Biochemist: The target is a Bacillota protein annotated as a multidrug transporter, possibly just one domain of it. The binder is a nanobody, numbered sequentially along its chain.

Target: MAEYEFKEKDWKLFRAKIGGWQEAYMEKLLEEYKEILSEDIPASKRFWKLEKKIREDQKNPGVLIDDMRRSTMLVNLYSLIGWQVISLEDLSDFSEDLQKKVAWFTGR

Starting nanobody: QVQLQESGGGLVQAGGSLRLSCAVSGITVDSRNMYWYRQAPGKQRELVAIIVRGGMILYADSAKGRFTISRDNTKNTVYLQMDNLKPEDTAVYYCNAYVKGTDYWGQGTQVTVSS

Folding the sequences together gives this model.
Amino acid sequence: MAEYEFKEKDWKLFRAKIGGWQEAYMEKLLEEYKEILSEDIPASKRFWKLEKKIREDQKNPGVLIDDMRRSTMLVNLYSLIGWQVISLEDLSDFSEDLQKKVAWFTGR
Amino acid sequence: QVQLQESGGGLVQAGGSLRLSCAVSGITVDSRNMYWYRQAPGKQRELVAIIVRGGMILYADSAKGRFTISRDNTKNTVYLQMDNLKPEDTAVYYCNAYVKGTDYWGQGTQVTVSS
Repeated sequence: MAEYEFKEKDWKLFRAKIGGWQEAYMEKLLEEYKEILSEDIPASKRFWKLEKKIREDQKNPGVLIDDMRRSTMLVNLYSLIGWQVISLEDLSDFSEDLQKKVAWFTGR
Repeated sequence: QVQLQESGGGLVQAGGSLRLSCAVSGITVDSRNMYWYRQAPGKQRELVAIIVRGGMILYADSAKGRFTISRDNTKNTVYLQMDNLKPEDTAVYYCNAYVKGTDYWGQGTQVTVSS
């Protein structure tokens, strides 16, 4: 397999798309939170269940990416696919080399 | 303050195994990506393995199938198990974390694989 060579256009596209991907993913999380708040259990249990859920969700790259650099773009893309925040189809506008590299790592 | 300390390097014959440890303080190892890099003499530092904050693991092609990254959250330690070592694996191995815009590196541990 040919090694991916970094392309600035892929980086610019990643920076342009990541905000929208995270917003869409967090909309899904907000629906899950509404369901927690609607459970037929005491208010205190709903409160602490929600707090735990939000704390765990911060580990998800659809919520938070704390290493957003050119050198980490591929790692972040792999993570976003692995957490099902995005799919390979979401990469269709990226360079073919990047698409092949990400598909190879996720498919093995 | 964030500190990383690698250990477990040494001299080993080809085909052998080593387990590297990275003791971490100032952050928790499950709160961000943790990285192993290596640098052979005269070469650029290269990525070996990543454990992503959420638990996903990625390996460089040269490490795939032979190296295993893991973490122990109770000891706040990251490990690199290296099996079937080859002379080409000879390098200084570094643990790394990127925290709030700053790279933190350990001092490195030397791995030497003799033929």

Where is the site?

Structural biologist: It spans target helices bearing Lys59, Val75, Tyr78 and Trp83, and a loop carrying Asp66, Asp67 and Arg69. All structures and outcomes here are computed predictions, not measurements.

Biochemist: Each step edits the parent sequence, the best nanobody so far. Take Asn33Arg in CDR1, where the asparagine grazes target Asp67. Is binding predicted to be more or less avid?

Structural biologist: More avid, so it is kept. Arginine makes a salt bridge and backbone hydrogen bond with target Asp66, lies against Asp67 and hydrogen-bonds to Asn76. Its charge probably suits this acidic loop.

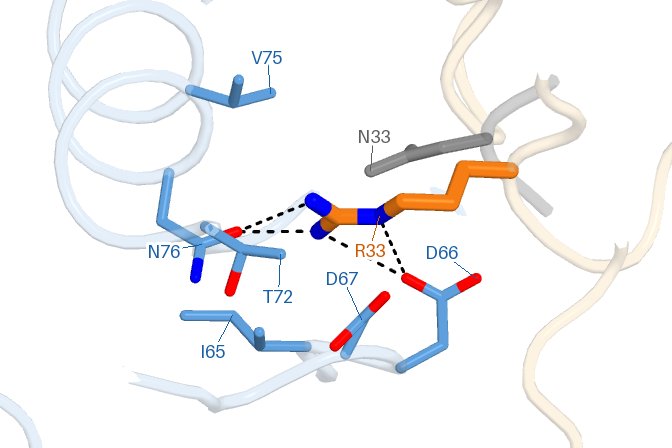
Asn33Arg near Asp66, Asp67 and Asn76, with the old side chain gray, the new one orange and target residues blue. Only one of the repeated predictions is pictured each time, with dashes for its possible hydrogen bonds; the text goes by what most predictions agree on, which may be fewer bonds.

Biochemist: Leu58Phe/Tyr98Asn: CDR2's leucine rests against target Val75, Tyr78 and Phe105, and CDR3's tyrosine against Asp67 and Arg69. Is predicted binding up, down or flat?

Structural biologist: Far down, with no reliable pose. Phenylalanine may crowd the leucine's niche, but the edits aren't separated.

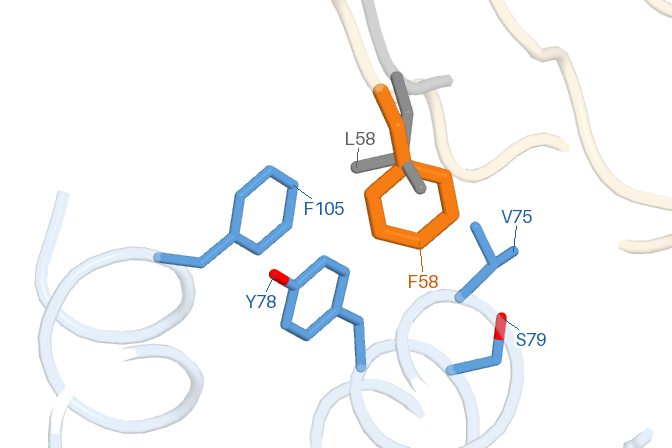
Leu58Phe beside target Val75, Tyr78 and Phe105.

Biochemist: Arg33Thr/Tyr59Leu replaces that arginine on the acidic loop and a CDR2 tyrosine without steady contacts. What happens to the modelled complex?

Structural biologist: It strengthens, and both edits stay. Thr33 hydrogen-bonds to target Asp66 through backbone and side chain, while Leu59 makes no lasting contact. Binder Tyr35 gains target Arg69 and Thr72, and binder Val52 gains Val75. A charge at 33 seems unnecessary.

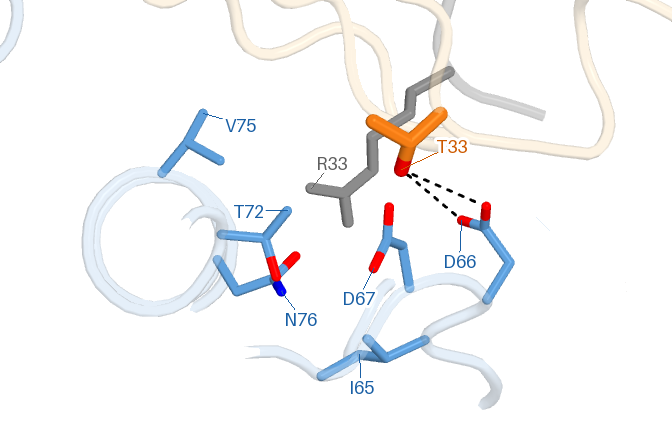
Arg33Thr near target Asp66, Asp67 and Asn76.

Biochemist: Arg32Lys/Tyr35Asn, in CDR1: the arginine leans on target Asp66, and the tyrosine hydrogen-bonds to Asp67 and Arg69 and meets Thr72. Is this a weaker binder in the prediction?

Structural biologist: Stronger, in fact, and both are kept. The new residues only brush those partners, but binder Thr33, Ile50 and Leu58 gain target Asp67, Thr72 and Leu74, respectively. Smaller side chains may let their neighbours settle closer.

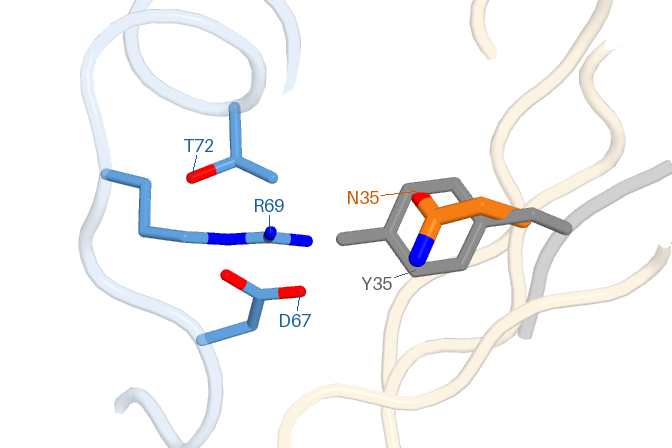
Tyr35Asn beside target Asp67, Arg69 and Thr72.

Biochemist: Ser31Leu/Gly54Asp/Tyr98Asn: the CDR1 serine skims target Asp66, the CDR2 glycine skims Lys59 and Trp83, and the tyrosine covers Asp67 and Arg69. Is expected binding better or worse?

Structural biologist: About equal, so the parent sequence stands. Asp54 hydrogen-bonds to target Ser79 and Trp83, Asn98 retains only Arg69, and Leu31 adds little. Gains and losses may cancel. Tolerating Asn98 here casts suspicion on Phe58 earlier.

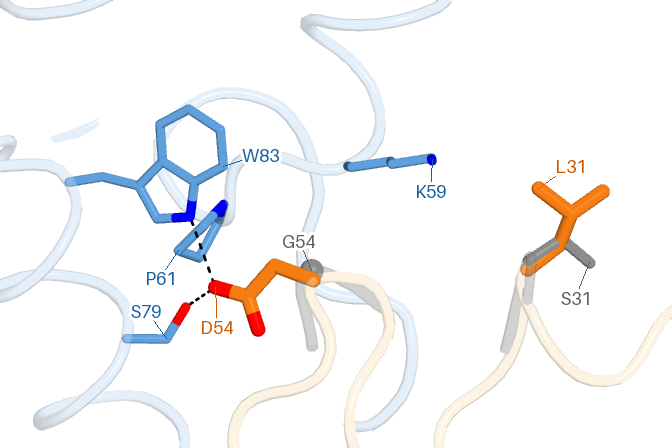
Gly54Asp and Ser31Leu, with target Lys59, Ser79 and Trp83.

Biochemist: Asn35Tyr/Val52Thr: the asparagine grazes target Asp67, Arg69 and Thr72, and CDR2's valine meets Val75. Does that hurt or help predicted binding?

Structural biologist: It hurts. Tyr35 hydrogen-bonds to target Asp67 and Thr52 still meets Val75, but binder Thr33, Ile50 and Met56 each lose a contact. A hydroxyl may suit Val75 poorly, though either edit could be responsible.

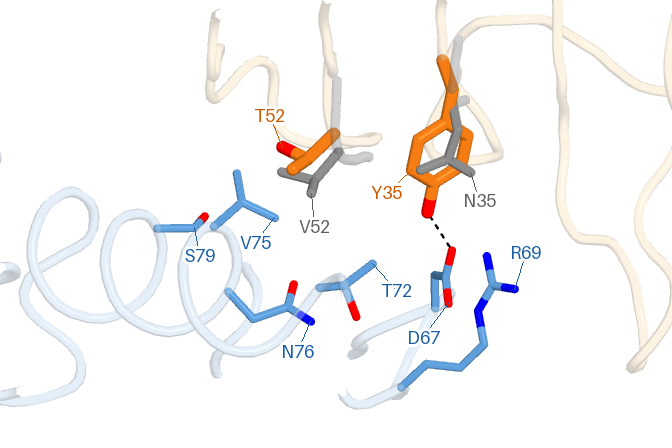
Asn35Tyr and Val52Thr near target Asp67, Thr72 and Val75.

Biochemist: Gly54Tyr alone, at the glycine skimming target Lys59 and Trp83: more or less avid in the model?

Structural biologist: Less avid. Tyrosine reaches target Lys59, Pro61, Ile65, Ser79 and Trp83 and hydrogen-bonds to Asn76. Yet binder Arg53 loses its packing against Leu64, and binder Leu58 loses Leu74, so the ring may displace useful contacts.

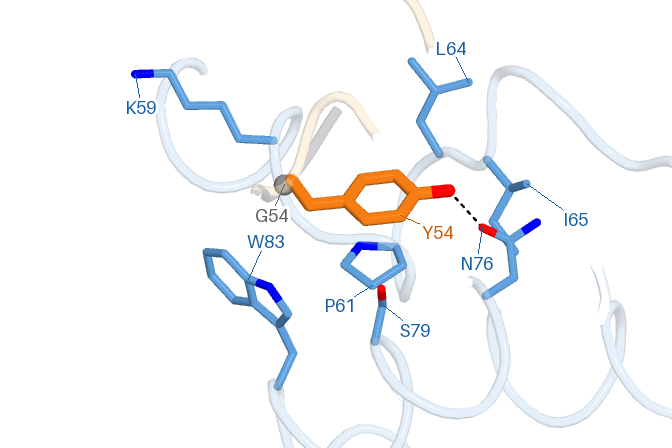
Gly54Tyr among target Lys59, Pro61, Asn76 and Trp83.

Biochemist: Val52Trp enlarges the valine against target Val75. Which way does computed binding go?

Structural biologist: Sharply down, and the pose becomes uncertain. The indole may be too large for this parent sequence's fit.

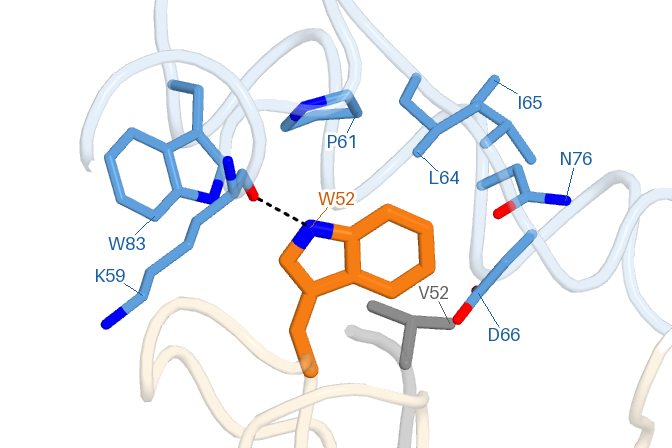
Val52Trp with target Leu64, Ile65, Asn76 and Trp83.

Biochemist: Asn35Tyr/Val52Trp/Ile57Lys changes the same asparagine and valine, plus a CDR2 isoleucine brushing target Val75 and Phe105. What does it do to the predicted complex?

Structural biologist: Strengthens it, and all three carry forward. The pose shifts: Trp52 spreads over target Val75, Tyr78 and Ser79, Tyr35 hydrogen-bonds to Asp67, and Lys57 grazes Tyr78. Binder Arg53 gains a salt bridge to Asp66. Tryptophan apparently needs one or both companion edits, perhaps to allow that shift.

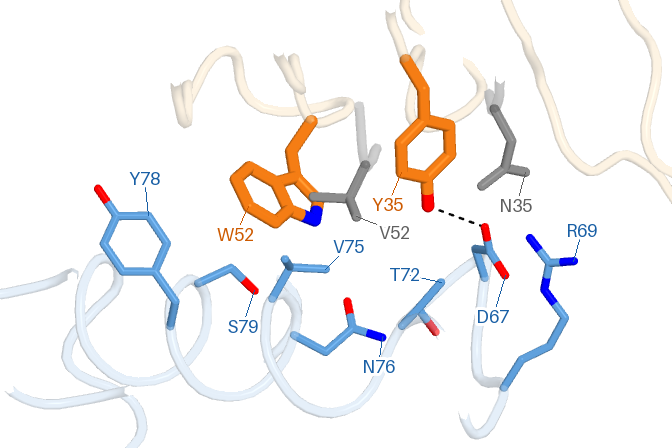
Val52Trp and Asn35Tyr near target Asp67, Val75, Tyr78 and Ser79.

Biochemist: Tyr35Gln/Ile50Phe/Leu59Trp: the tyrosine bonds to target Asp67, CDR2's isoleucine touches Val75, and the leucine now has a backbone hydrogen bond to Arg108. Is it predicted to be weaker?

Structural biologist: Yes, much weaker, with no dependable pose. The larger aromatics may crowd the interface, but no single edit can be blamed.

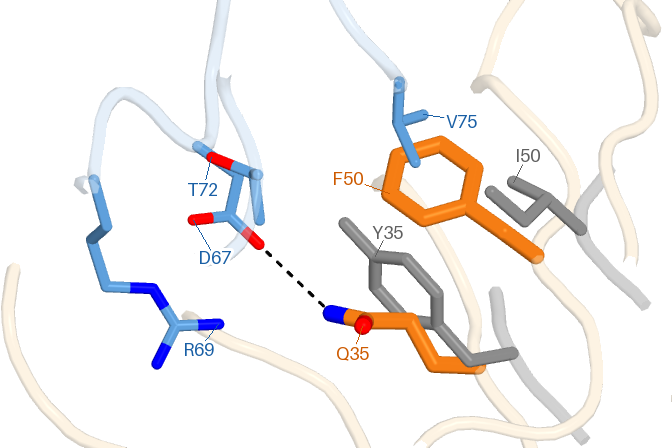
Tyr35Gln and Ile50Phe near target Asp67, Arg69 and Val75.

Biochemist: Tyr35Lys/Met56Leu replaces Asp67's tyrosine partner and the CDR2 methionine lying across target Ser79, Gly82 and Trp83. Better or worse in the model?

Structural biologist: Worse. Lys35 forms a salt bridge with target Asp67 but sits near Arg69, whose like charge may repel it. Leu56 also trades Gly82 for Tyr78.

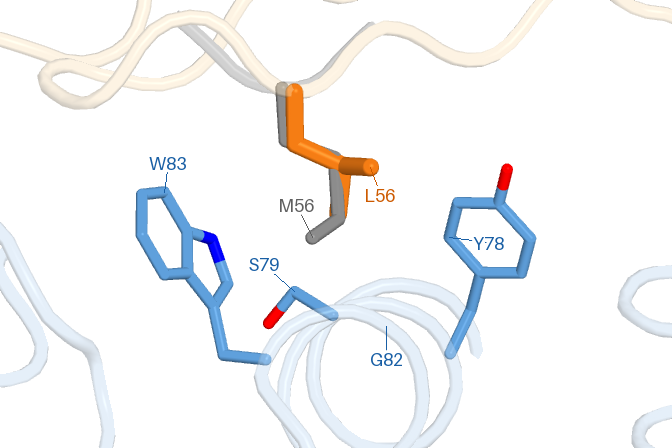
Met56Leu beside target Tyr78, Ser79, Gly82 and Trp83.

Biochemist: Leu58Tyr/Leu59Phe/Tyr98Ser: Leu58 nestles among target Val75, Tyr78 and Phe105, Leu59 bonds to Arg108, and Tyr98 covers Asp67 and Arg69. Does expected binding gain or suffer?

Structural biologist: It suffers badly, leaving no trustworthy pose. Again an aromatic at 58 accompanies a large drop, though again alongside a change at 98.

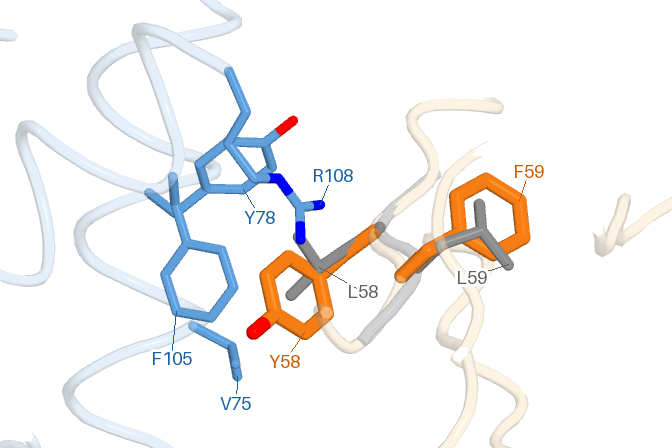
Leu58Tyr and Leu59Phe laid onto the parent pose, near target Val75, Tyr78, Phe105 and Arg108.

Biochemist: Lys32Met/Tyr98Leu/Asp103Gln alters a lysine grazing target Asp66, that same tyrosine, and the CDR3 aspartate paired with Arg69. More or less avid, as computed?

Structural biologist: Far less, and the nanobody can't be placed reliably. Glutamine cannot form that salt bridge, which is one plausible cause.

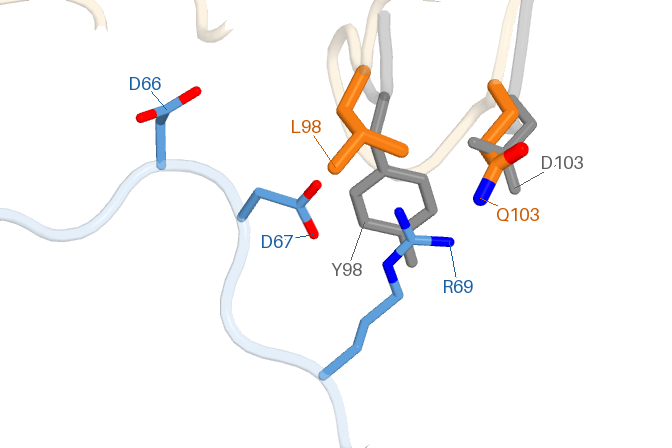
Tyr98Leu and Asp103Gln laid onto the parent pose, near target Asp67 and Arg69.

Biochemist: Arg53His/Gly54Leu: CDR2's arginine bonds to the target backbone at Gln58 and Leu64, leans on Lys59 and pairs with Asp66. The glycine skims Lys59 and Trp83. Is predicted binding up, down or flat?

Structural biologist: Far down, without a credible pose. Histidine probably lacks the reach and charge for that network, and leucine may add crowding.

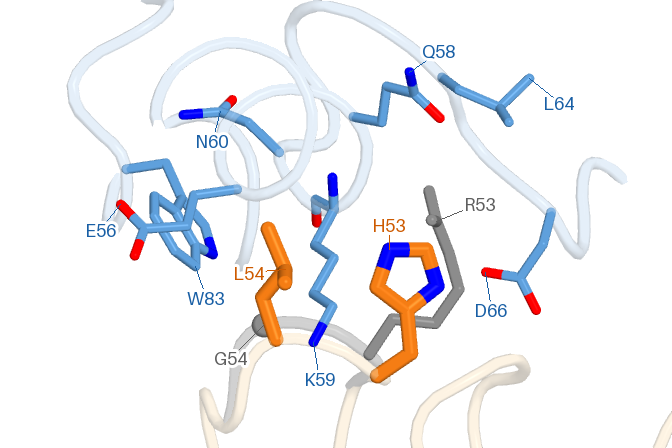
Arg53His and Gly54Leu laid onto the parent pose, near target Gln58, Lys59, Leu64 and Asp66.

Biochemist: Asp30Arg changes the CDR1 aspartate salt-bridged to target Lys59. What becomes of the modelled complex?

Structural biologist: It weakens greatly. Arg30 only grazes Lys59, and binder Arg53 loses its Asp66 salt bridge and Leu64 hydrogen bond. Reversing the charge likely unsettles the neighbouring network too.

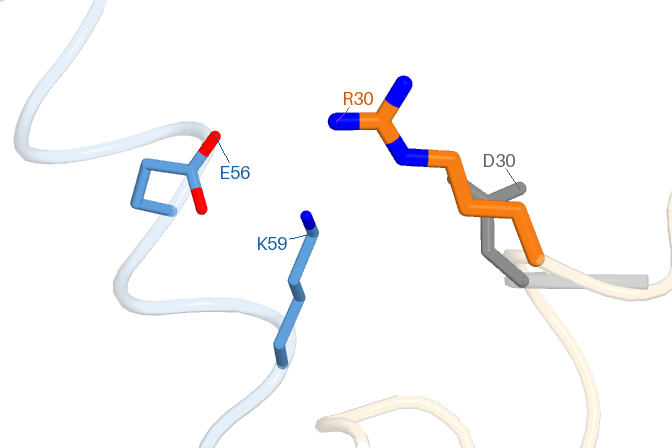
Asp30Arg near target Glu56 and Lys59.

Biochemist: Arg53Gln/Leu58Val changes the arginine spanning target Gln58, Leu64 and Asp66, and the leucine among Val75, Tyr78 and Phe105. Is the predicted binder weaker?

Structural biologist: Much weaker, with no settled pose. Glutamine lacks the charge and valine may underfill the niche; either could matter.

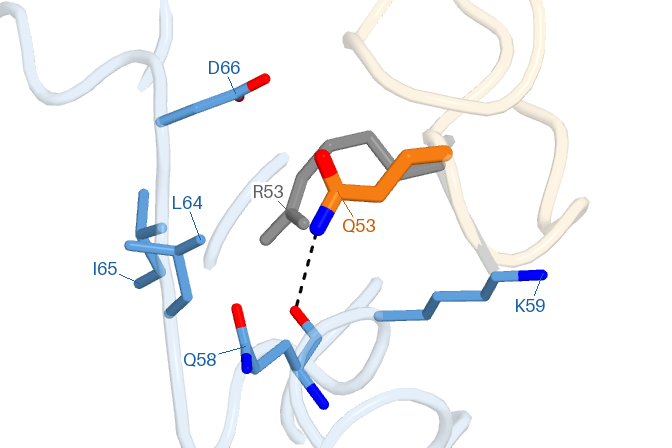
Arg53Gln near target Gln58, Leu64 and Asp66.

Biochemist: Asp30Asn/Thr33Asn/Arg53Lys replaces the partner of target Lys59, the threonine bonded to Asp66, and that same arginine. Is computed binding better or worse?

Structural biologist: Far worse, and the pose is unresolved. Lysine keeps the charge but offers fewer hydrogen bonds, and Asn30 cannot form a salt bridge. Their effects can't be separated from Asn33's.

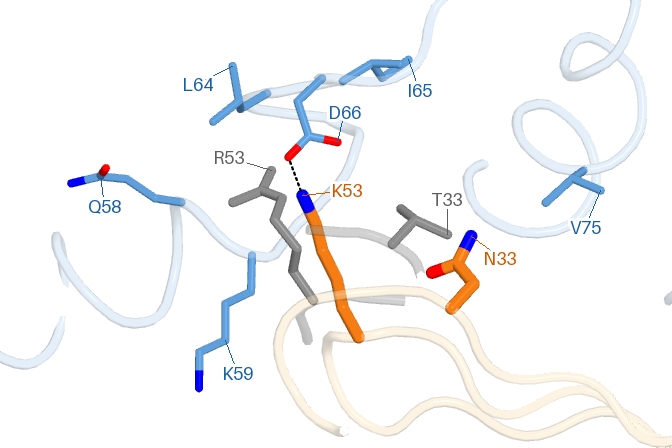
Arg53Lys and Thr33Asn near target Gln58, Leu64 and Asp66.

Biochemist: Met56Ile alone, where methionine lies across target Ser79, Gly82 and Trp83: does it hurt or help in the prediction?

Structural biologist: It hurts greatly, and no convincing pose emerges. A flexible, unbranched chain may fit this helix surface best, consistent with the drop in the leucine variant.

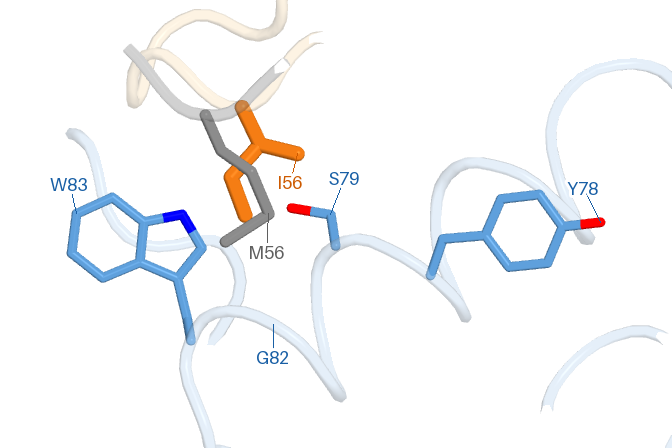
Met56Ile beside target Ser79, Gly82 and Trp83.

Biochemist: Which design is best overall?

Structural biologist: The one carrying Arg32Lys/Asn33Thr/Val52Trp/Ile57Lys/Tyr59Leu, with Tyr35 restored. It is predicted to bind far better than the start, with a confident interface.

Its sequence: QVQLQESGGGLVQAGGSLRLSCAVSGITVDSKTMYWYRQAPGKQRELVAIIWRGGMKLLADSAKGRFTISRDNTKNTVYLQMDNLKPEDTAVYYCNAYVKGTDYWGQGTQVTVSS

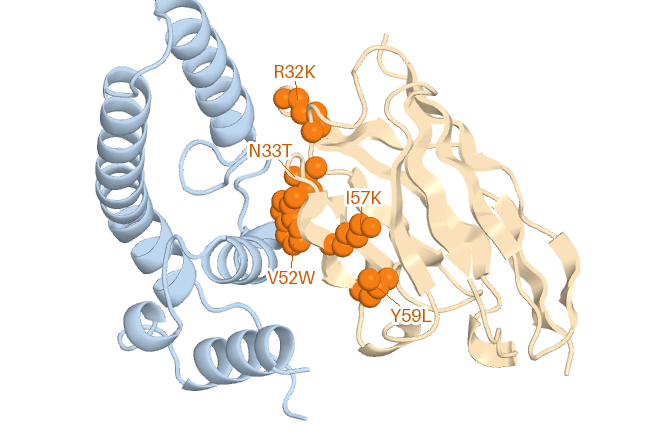
The final complex, with the target pale blue, the binder pale orange and side chains differing from the start as orange spheres.

Biochemist: What does this target want from a binder?

Structural biologist: The predictions favor an acid at binder position 30 for target Lys59 and an unbranched methionine at 56, both supported by single edits. Evidence from combined edits favors Arg53 for target Asp66 and the nearby backbone, Thr33 for Asp66, and Tyr35, Tyr98 and Asp103 around Asp67 and Arg69. The binder's framework Asp61 also pairs with target Lys101 and Arg108, though no step tests it.

The patch around target Val75 and Tyr78 appears to suit binder Ile50 and Leu58, plus Trp52 when Tyr35 and Lys57 accompany it. The predictions discourage positive charge at 30, branching at 56, a bulky ring at 54 and, less certainly, lysine at 35, aromatics at 58 or any replacement of Arg53.